# A nanobody on the helices of a response regulator

The starting design was a 116-residue nanobody set against a largely helical surface of a two-component system response regulator from Rhodocyclales. All structures and binding changes described here were computed, not measured.

Target sequence: MSQTKTLTTERGTPLRLLVVVPEQEGESAVERHLARTAAPGCEVIGRAFTETQALHRYFQCVPDVVILDCAVVPEEPARLVGLLKRMAPGSCIIALVGAADSVAACAARALGADAVGLLDDLSGLLDKLAAADTV

Starting nanobody: QVQLVESGGGLVQPGGRLRLSCAASGFTSDDLLMQWYRQSPGTERELVAAILLVSGSTDYGDSVKGRFTISRDNAKTTVYLEMNSLKPEDTATYYCSAIERTTKYWGRGTQVTVSS

The predicted pose of the binder on its target:
């Protein structure tokens, strides 16, 4: 059932997010965007820089939403969506892409991402997922 | 009937090398996250290394990074852990683990003892 879905968490506690982005020191652009637009409604509880790390971290912390920058695997940019959905069918995934009509965007949708969009759209994508869970 | 069988453990002196193997069978998908964990008596199991079989992408625990290497054979039926510059604190039972569709499988473990 959908009782573990994010809306109840958003009303009582922040959404627990796993952020998957290319490796870098310090805060990623995704994290900065979330801090500017979606805190206090969310909390980044983990970071991952590779597919393997993302999968390990997912099963370790069980986040409410995975925020995936598809640039993490530039040669096959939606592959992690498919992997997560096959390995954890209950996962909730926002796939961030460079362009809304890109091959990566199409692949992410086809592989089962719960939302796909640009970084600038992230807070809206989170709101959309939260609204879907209230119905 | 998924099976994970570890081998290659043993006694080795500090600074030495060892290679562990994990033979995997019974899986129906290449979407496997294969892992090595280790456990000393009185402690919880800790992640040593992980590899995603479809891509060869890896991850390591901080205490072994730079000293251990996880790899796979071309057929993806065996996963290896190359352990270099071994220390007494690496002494543990080493377990192979795999995740396939929310299910985590464990091998029976192989003992590694590092002592002079």
């Amino acid at each position: 059932m959908s009782q573990t879905k994010t809306l109840t968490t958003e009303r009582g506690t922040p959404l627990r997010l796993l952020v998957v982005v290319p490796e870098q020191e310090g805060e990623s652009a995704v994290e900065r965007h979330l801090a500017r637009t979606a805190a206090p409604g969310c909390e980044v509880i983990g970071r991952a820089f590779t597919e393997t790390q993302a999968l390990h971290r997912y099963f370790q912390c069980v986040p409410d939403v995975v925020i995936l920058d598809c640039a993490v695997v530039p040669e096959e940019p939606a592959r992690l969506v498919g992997l997560l959905k096959r390995m954890a069918p209950g996962s909730c995934i926002i796939a961030l892409v460079g362009a809304a009509d890109s091959v990566a965007a199409c692949a992410a949708r086809a592989l089962g991402a719960d939302a796909v969009g640009l970084l600038d759209d992230l807070s809206g994508l989170l709101d959309k997922l939260a609204a879907a869970d209230t119905v | 009937q998924v099976q994970l069988v570890e081998s290659g453990g043993g006694l080795v002196q500090p600074g030495g090398r060892l290679r562990l193997s994990c033979a995997a069978s019974g899986f129906t998908s290449d979407d496997l996250l294969m892992q090595w964990y280790r456990q000393s008596p009185g402690t919880e199991r800790e992640l040593v290394a992980a590899i995603l079989l479809v891509s060869g992408s890896t991850d390591y625990g901080d205490s072994v990074k730079g000293r251990f290497t996880i790899s796979r054979d071309n057929a993806k039926t065996t996963v290896y852990l190359e352990m270099n510059s071994l220390k007494p604190e690496d002494t543990a039972t080493y377990y192979c683990s795999a995740i396939e569709r929310t299910t985590k499988y464990w091998g029976r473990g192989t003992q590694v003892t590092v002592s002079s």

Residues are numbered sequentially along each chain, without an antibody numbering scheme. In the binder's first loop, CDR1, Asp31 formed a salt bridge with target Arg86, Leu33 lay against target Leu55 and His56, and Gln35 hydrogen-bonded to that histidine, which framework Leu47 also touched. In CDR2, Leu52 and Ser57 hydrogen-bonded to target Thr52, while Asp59 rested on target Gln53. In CDR3, Ile99 met target Phe59 and Met87, and Thr102 made a main-chain hydrogen bond with that methionine.

## CDR2 and the neighbouring loops

The first mutant changed leucine 52 to isoleucine and threonine 58 to serine, both in CDR2. Its complex with the target was predicted to be far tighter than the starting one. Leu52 had touched target Leu55 and made a backbone hydrogen bond to target Thr52. Ile52 lost that bond but nestled among target Glu51, Thr52, Leu55 and Leu83, while binder Ser57 traded a hydrogen bond to target Thr52 for one to Glu51. Position 58 stayed peripheral. Isoleucine's branching may have fitted this surface better, although its effect was not isolated. Both replacements were carried forward.

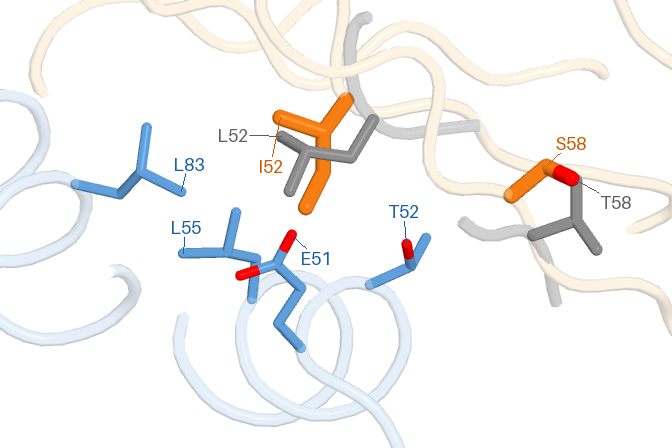
Leucine 52 to isoleucine and threonine 58 to serine, with old side chains gray, new ones orange, and target Glu51, Thr52, Leu55 and Leu83 blue. Each close-up shows one of several predicted models, with close polar atoms joined by dashes; a bond that most other predictions lack is treated as absent in the text.

Changing aspartate 31 to serine and leucine 32 to alanine in CDR1 was predicted to impair binding severely. The mutant could not be placed reliably on the target. Leu32 had only grazed target Met87, so losing the charge that paired with target Arg86 seemed the likelier cause.

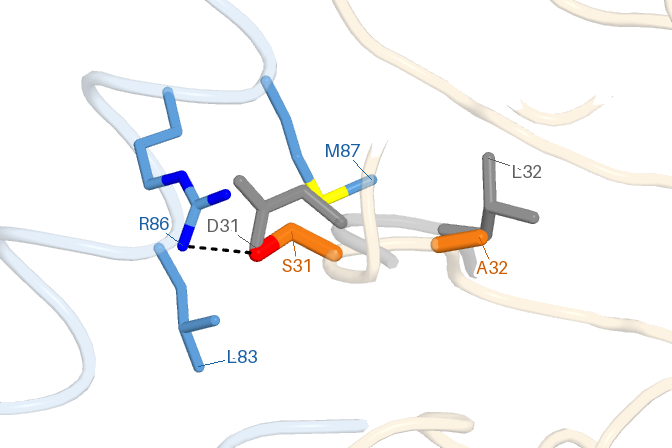
Aspartate 31 to serine and leucine 32 to alanine, beside target Leu83, Arg86 and Met87.

After serine 55 to alanine and serine 58 to arginine in CDR2, the binder was expected to hold more loosely. Before and after, position 55 merely brushed target Glu51 and Arg79, and position 58 brushed target Thr52. The contacts did not explain the loss.

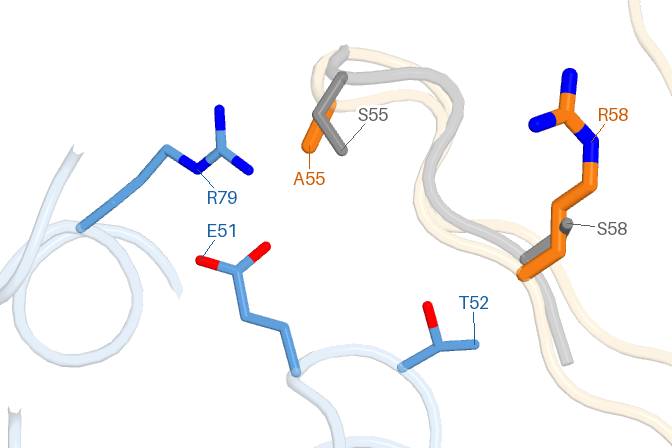
Serine 55 to alanine and serine 58 to arginine, near target Glu51, Thr52 and Arg79.

With serine 58 to threonine in CDR2 and threonine 102 to glycine in CDR3, the modelled binder gripped the target less firmly. Gly102 kept the main-chain bond to target Met87 but lacked threonine's contact with target Phe59 and Ala88, and binder Ile99 slipped off Met87. Since position 58 remained marginal, thinner CDR3 packing was a plausible reason.

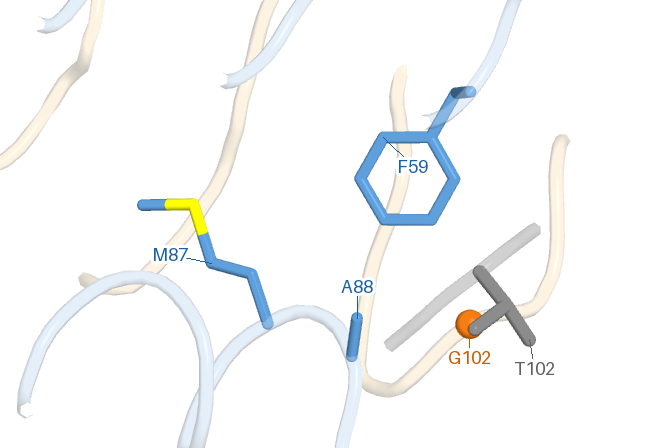
Threonine 102 to glycine, with target Phe59, Met87 and Ala88.

## Around target Leu55 and His56

For leucine 33 to valine in CDR1 with isoleucine 52 to leucine in CDR2, the prediction was a large loss of affinity. No dependable arrangement of the complex emerged. Both old side chains had leaned on target Leu55, so shortening one and reshaping the other may have undermined a shared hydrophobic patch.

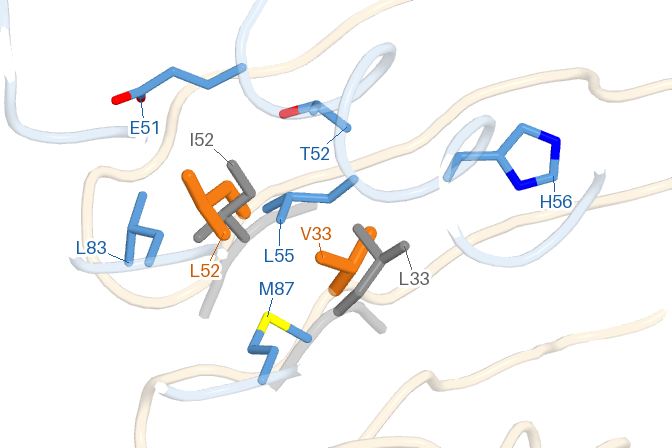
Leucine 33 to valine and isoleucine 52 to leucine, around target Thr52, Leu55, His56 and Leu83.

The complex carrying leucine 33 to phenylalanine and isoleucine 51 to threonine was computed to be looser than the running best. The ring kept leucine's partners and also reached target Thr52 and Met87, but binder Gln35 lost its bond to target His56 and binder Ile99 lost Met87. In CDR2, position 51 gave up a faint touch on target Thr52. The larger ring may have crowded its neighbours.

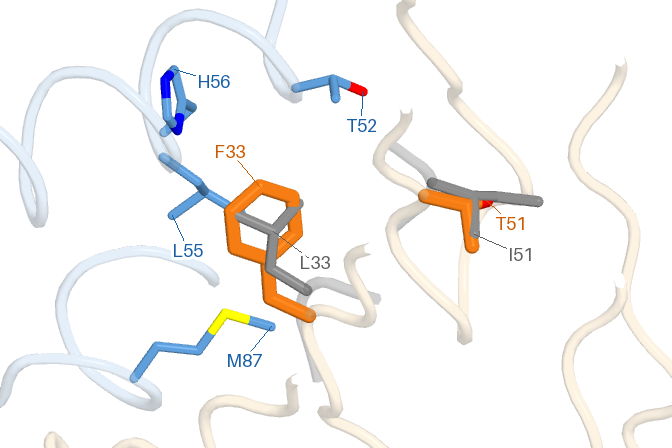
Leucine 33 to phenylalanine and isoleucine 51 to threonine, with target Thr52, Leu55, His56 and Met87.

Glutamine 35 to serine in CDR1, together with alanine 50 to glutamine in CDR2, improved predicted binding. Ser35 no longer reached target His56. However, where Ala50 had only skimmed target Thr52, Gln50 both hydrogen-bonded to the histidine and lay against it, perhaps engaging the ring more fully. Both replacements entered the running best.

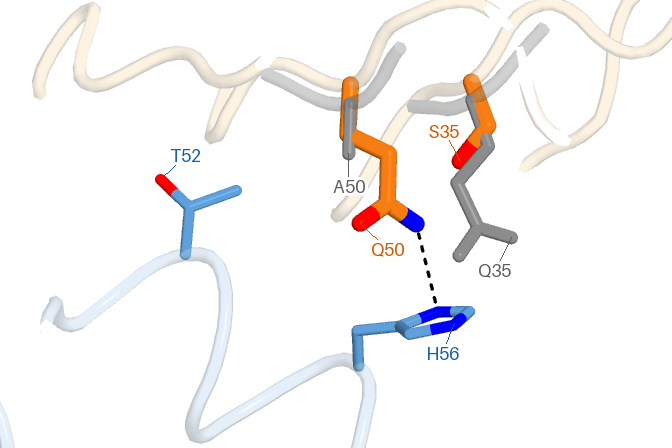
Glutamine 35 to serine and alanine 50 to glutamine, beside target Thr52 and His56.

## The polar surface around target Thr52

After aspartate 31 to serine and aspartate 59 to methionine, the binder was expected to attach far more loosely. Its placement became uncertain. Asp31 had paired with target Arg86, while Asp59 in the running best touched target Thr52 and hydrogen-bonded to Gln53. Removing either carboxylate could have been costly.

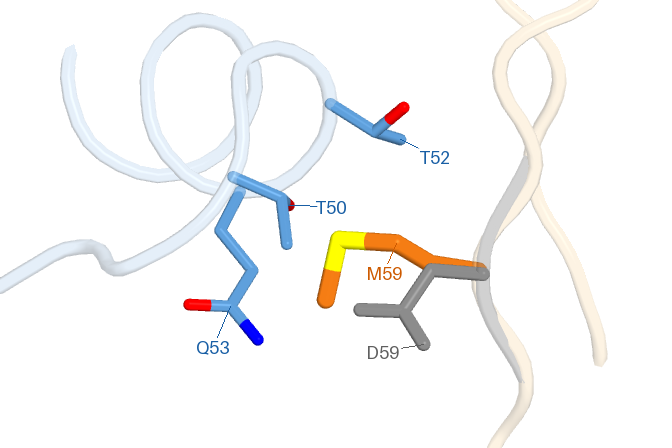
Aspartate 59 to methionine, overlaid on the earlier design's pose, with target Thr50, Thr52 and Gln53.

With serine 58 to glycine and aspartate 59 to asparagine, the modelled binder held the target much more weakly. It had no trustworthy pose. Ser58 had scarcely met target Thr52, but glycine may have loosened the backbone. Alternatively, neutral asparagine may have been a poorer partner than aspartate for target Gln53.

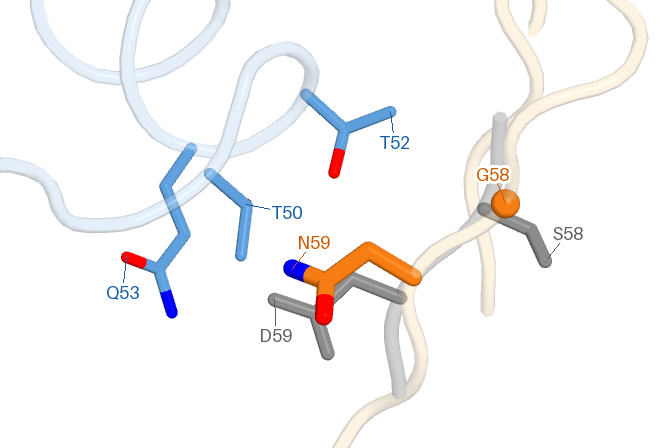
Serine 58 to glycine and aspartate 59 to asparagine, near target Thr50, Thr52 and Gln53.

For glutamine 50 to threonine and serine 57 to glutamine, the computed result was lower affinity. The shorter side chain at 50 left target His56 for Thr52, and binder Tyr37 bonded to the histidine instead. Gln57 kept a hydrogen bond to target Glu51 and added one to Arg79, but lost the backbone bond to Thr52. The new interactions apparently did not repay the old.

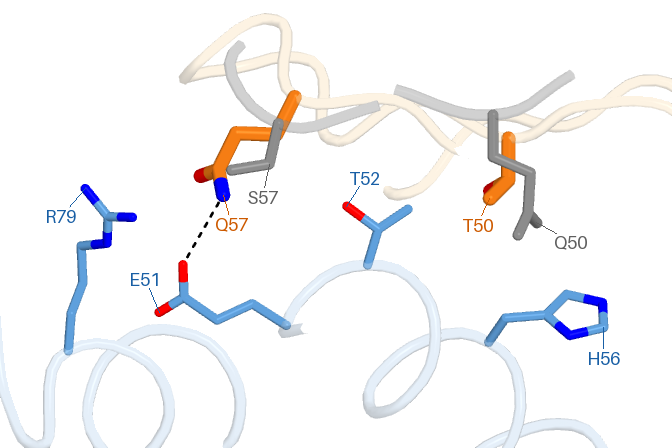
Glutamine 50 to threonine and serine 57 to glutamine, with target Glu51, Thr52, His56 and Arg79.

The complex bearing glutamine 50 to alanine and isoleucine 52 to leucine was predicted to be far weaker than the running best. Ala50 could not reach target His56, and Leu52 retained only target Leu55. Binder Asp31 lost its packing against target Arg86, binder Ser57 switched a bond from target Glu51 to Thr52, and binder Asp59 settled against target Gln53. Sparser packing across the centre was a reasonable explanation.

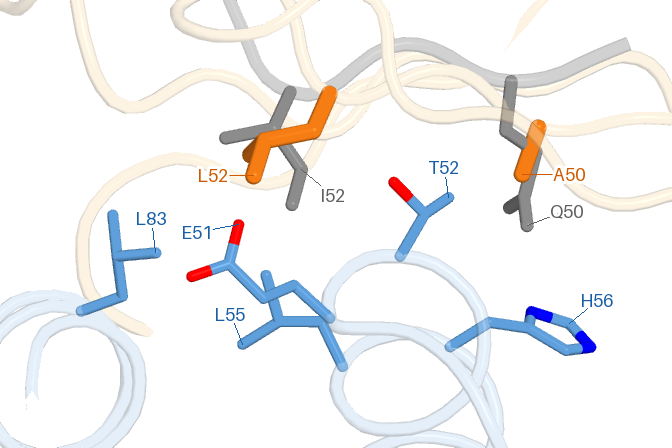
Glutamine 50 to alanine and isoleucine 52 to leucine, among target Glu51, Thr52, Leu55, His56 and Leu83.

## Hydrophobic contacts and the CDR2 rim

Leucine 32 to methionine and leucine 33 to isoleucine in CDR1 greatly impaired predicted binding. No reliable pose was found. Leu32 had hardly touched target Met87, whereas Leu33 sat on target Leu55 and His56. As with valine, branching close to the backbone may have suited position 33 poorly.

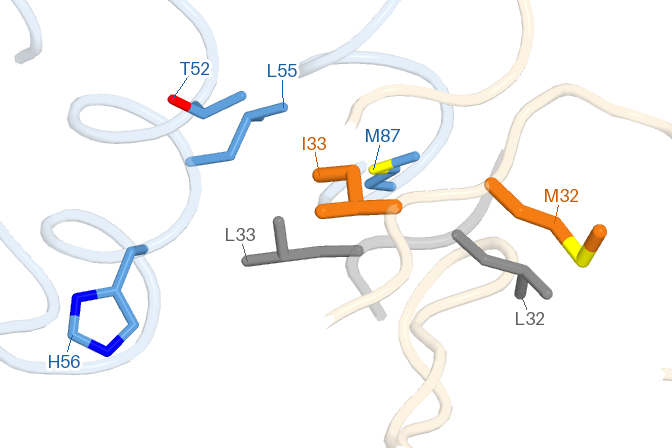
Leucine 32 to methionine and leucine 33 to isoleucine, with target Thr52, Leu55, His56 and Met87.

After serine 57 to asparagine in CDR2 and isoleucine 99 to phenylalanine in CDR3, binding was expected to be far looser. The new contacts could not be assigned. Ser57 had bonded to target Glu51 and Thr52, and Ile99 had fitted against target Phe59 and Met87, where an aromatic ring may have been too bulky.

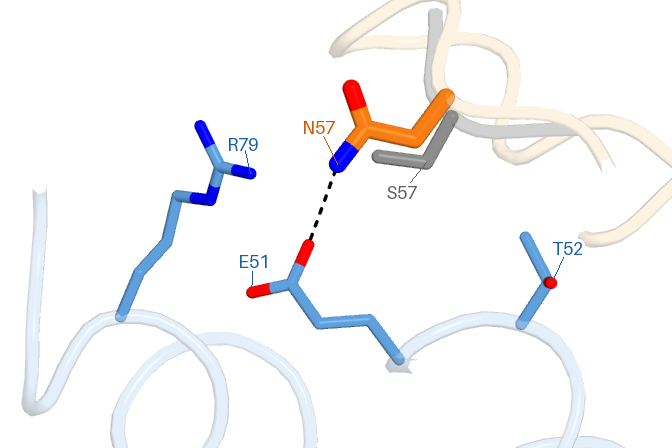
Serine 57 to asparagine, near target Glu51, Thr52 and Arg79.

With leucine 32 to alanine and serine 57 to proline, the modelled binder held about as well as the running best, which was retained. Position 32 still grazed target Met87. Pro57 gave up serine's hydrogen bonds to target Glu51 and Thr52, and binder Gln50 lost its bond to target His56, so these bonds appeared dispensable here. The result also cast further suspicion on the loss of Asp31 in the earlier Ala32 mutant.

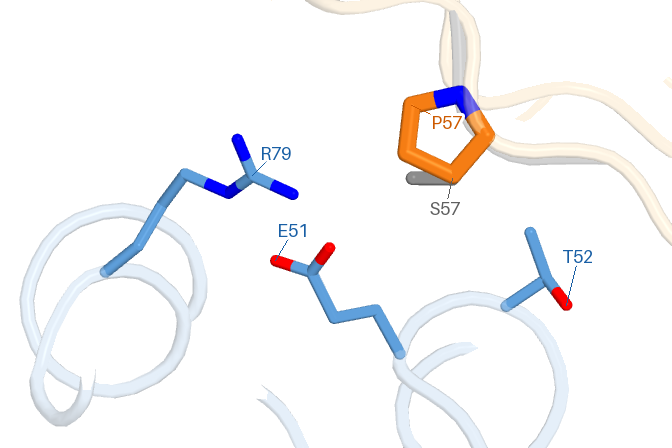
Serine 57 to proline, near target Glu51, Thr52 and Arg79.

For serine 57 to histidine with threonine 102 to leucine, the prediction was a steep fall in affinity. The binder's position was left unresolved. Larger side chains had replaced Ser57, beside target Glu51, and Thr102, against target Phe59, Met87 and Ala88, so crowding at either site was possible.

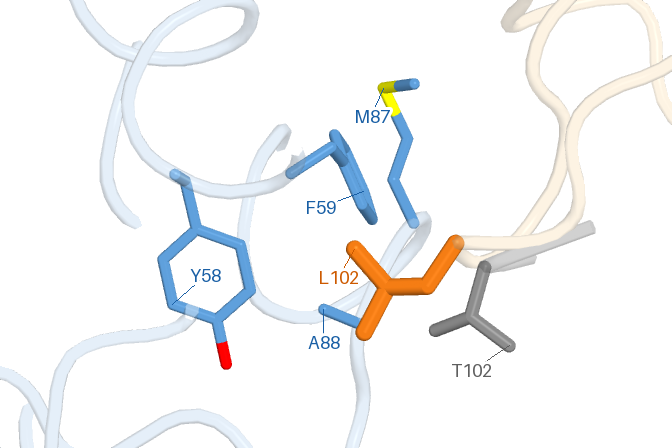
Threonine 102 to leucine, overlaid on the earlier design's pose, with target Tyr58, Phe59, Met87 and Ala88.

The complex with serine 35 to glutamine in CDR1 and serine 55 to phenylalanine in CDR2 was computed to be far tighter than the running best. Ser55 had by then been hydrogen-bonded to target Glu51, whereas Phe55 spread across target Glu51, Arg79 and Leu83. Gln35 regained its bond to target His56 as binder Gln50 withdrew. The ring plausibly covered the leucine and the aliphatic stems of the charged residues, though its share of the gain was not isolated. Both replacements were kept.

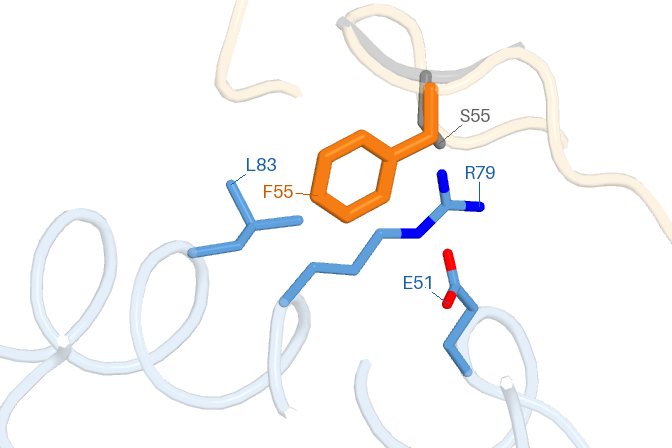
Serine 55 to phenylalanine, with target Glu51, Arg79 and Leu83.

## Target Leu55 and the Thr50 edge

Leucine 33 to aspartate and aspartate 59 to leucine were predicted to damage binding heavily. No credible placement resulted. The pair put a charge where the binder had met target Leu55 and His56, and a hydrocarbon where it had come to hydrogen-bond with target Thr50 and Thr52. Either mismatch might have sufficed.

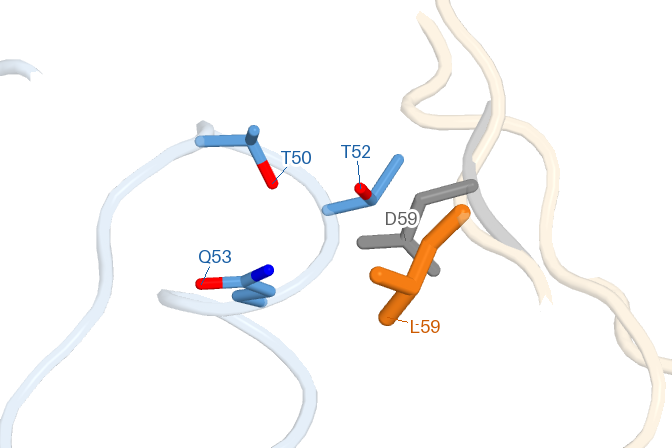
Aspartate 59 to leucine, overlaid on the earlier design's pose, with target Thr50, Thr52 and Gln53.

After isoleucine 52 to tryptophan and aspartate 59 to threonine, the binder was expected to hold far less tightly. Its pose was again uncertain. Tryptophan may have overfilled isoleucine's niche by target Leu55 and Leu83, and threonine may have failed to reproduce aspartate's bonds to target Thr50 and Thr52.

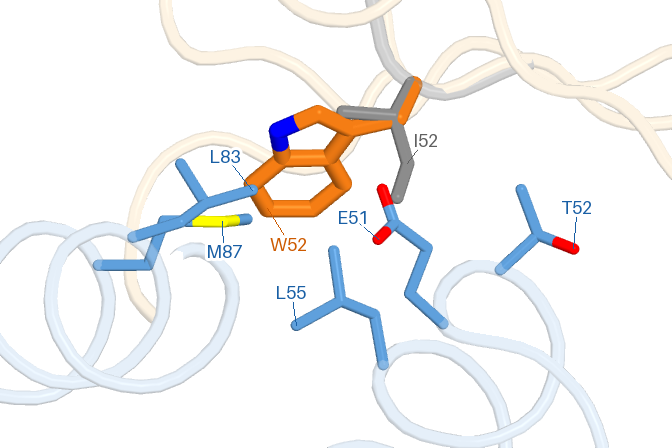
Isoleucine 52 to tryptophan, overlaid on the earlier design's pose, with target Glu51, Thr52, Leu55, Leu83 and Met87.

## The whole interface

The best design overall differed from the start by alanine 50 to glutamine, leucine 52 to isoleucine, serine 55 to phenylalanine and threonine 58 to serine. Its interface was confidently modelled, and its predicted binding was far stronger.

Final nanobody: QVQLVESGGGLVQPGGRLRLSCAASGFTSDDLLMQWYRQSPGTERELVAQIILVFGSSDYGDSVKGRFTISRDNAKTTVYLEMNSLKPEDTATYYCSAIERTTKYWGRGTQVTVSS

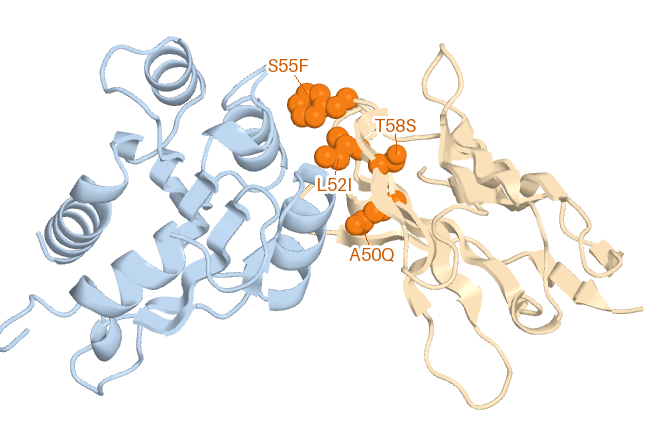
The final complex, with the target pale blue, the binder pale orange and side chains that differ from the start as orange spheres.

Because replacements came in pairs, preferences at single positions remained inferences. The predictions favored a closely fitted hydrophobic centre: leucine at binder position 33 against target Leu55 and His56, isoleucine at 52 against target Leu55 and Leu83, phenylalanine at 55 over target Glu51, Arg79 and Leu83, and isoleucine at 99 on target Phe59. Around it they favored aspartate at 31 for target Arg86, aspartate at 59 for target Thr50 and Thr52, and a glutamine within reach of target His56. Binder positions 32 and 57 accepted alanine and proline together.

The predictions disfavored mutants that removed either aspartate, altered Leu33 or Ile52, enlarged Ile99, put a bulkier polar residue at 57, or exchanged Thr102 for glycine or leucine. At the centre, shape appeared to matter as much as hydrophobicity, down to the choice between leucine and isoleucine.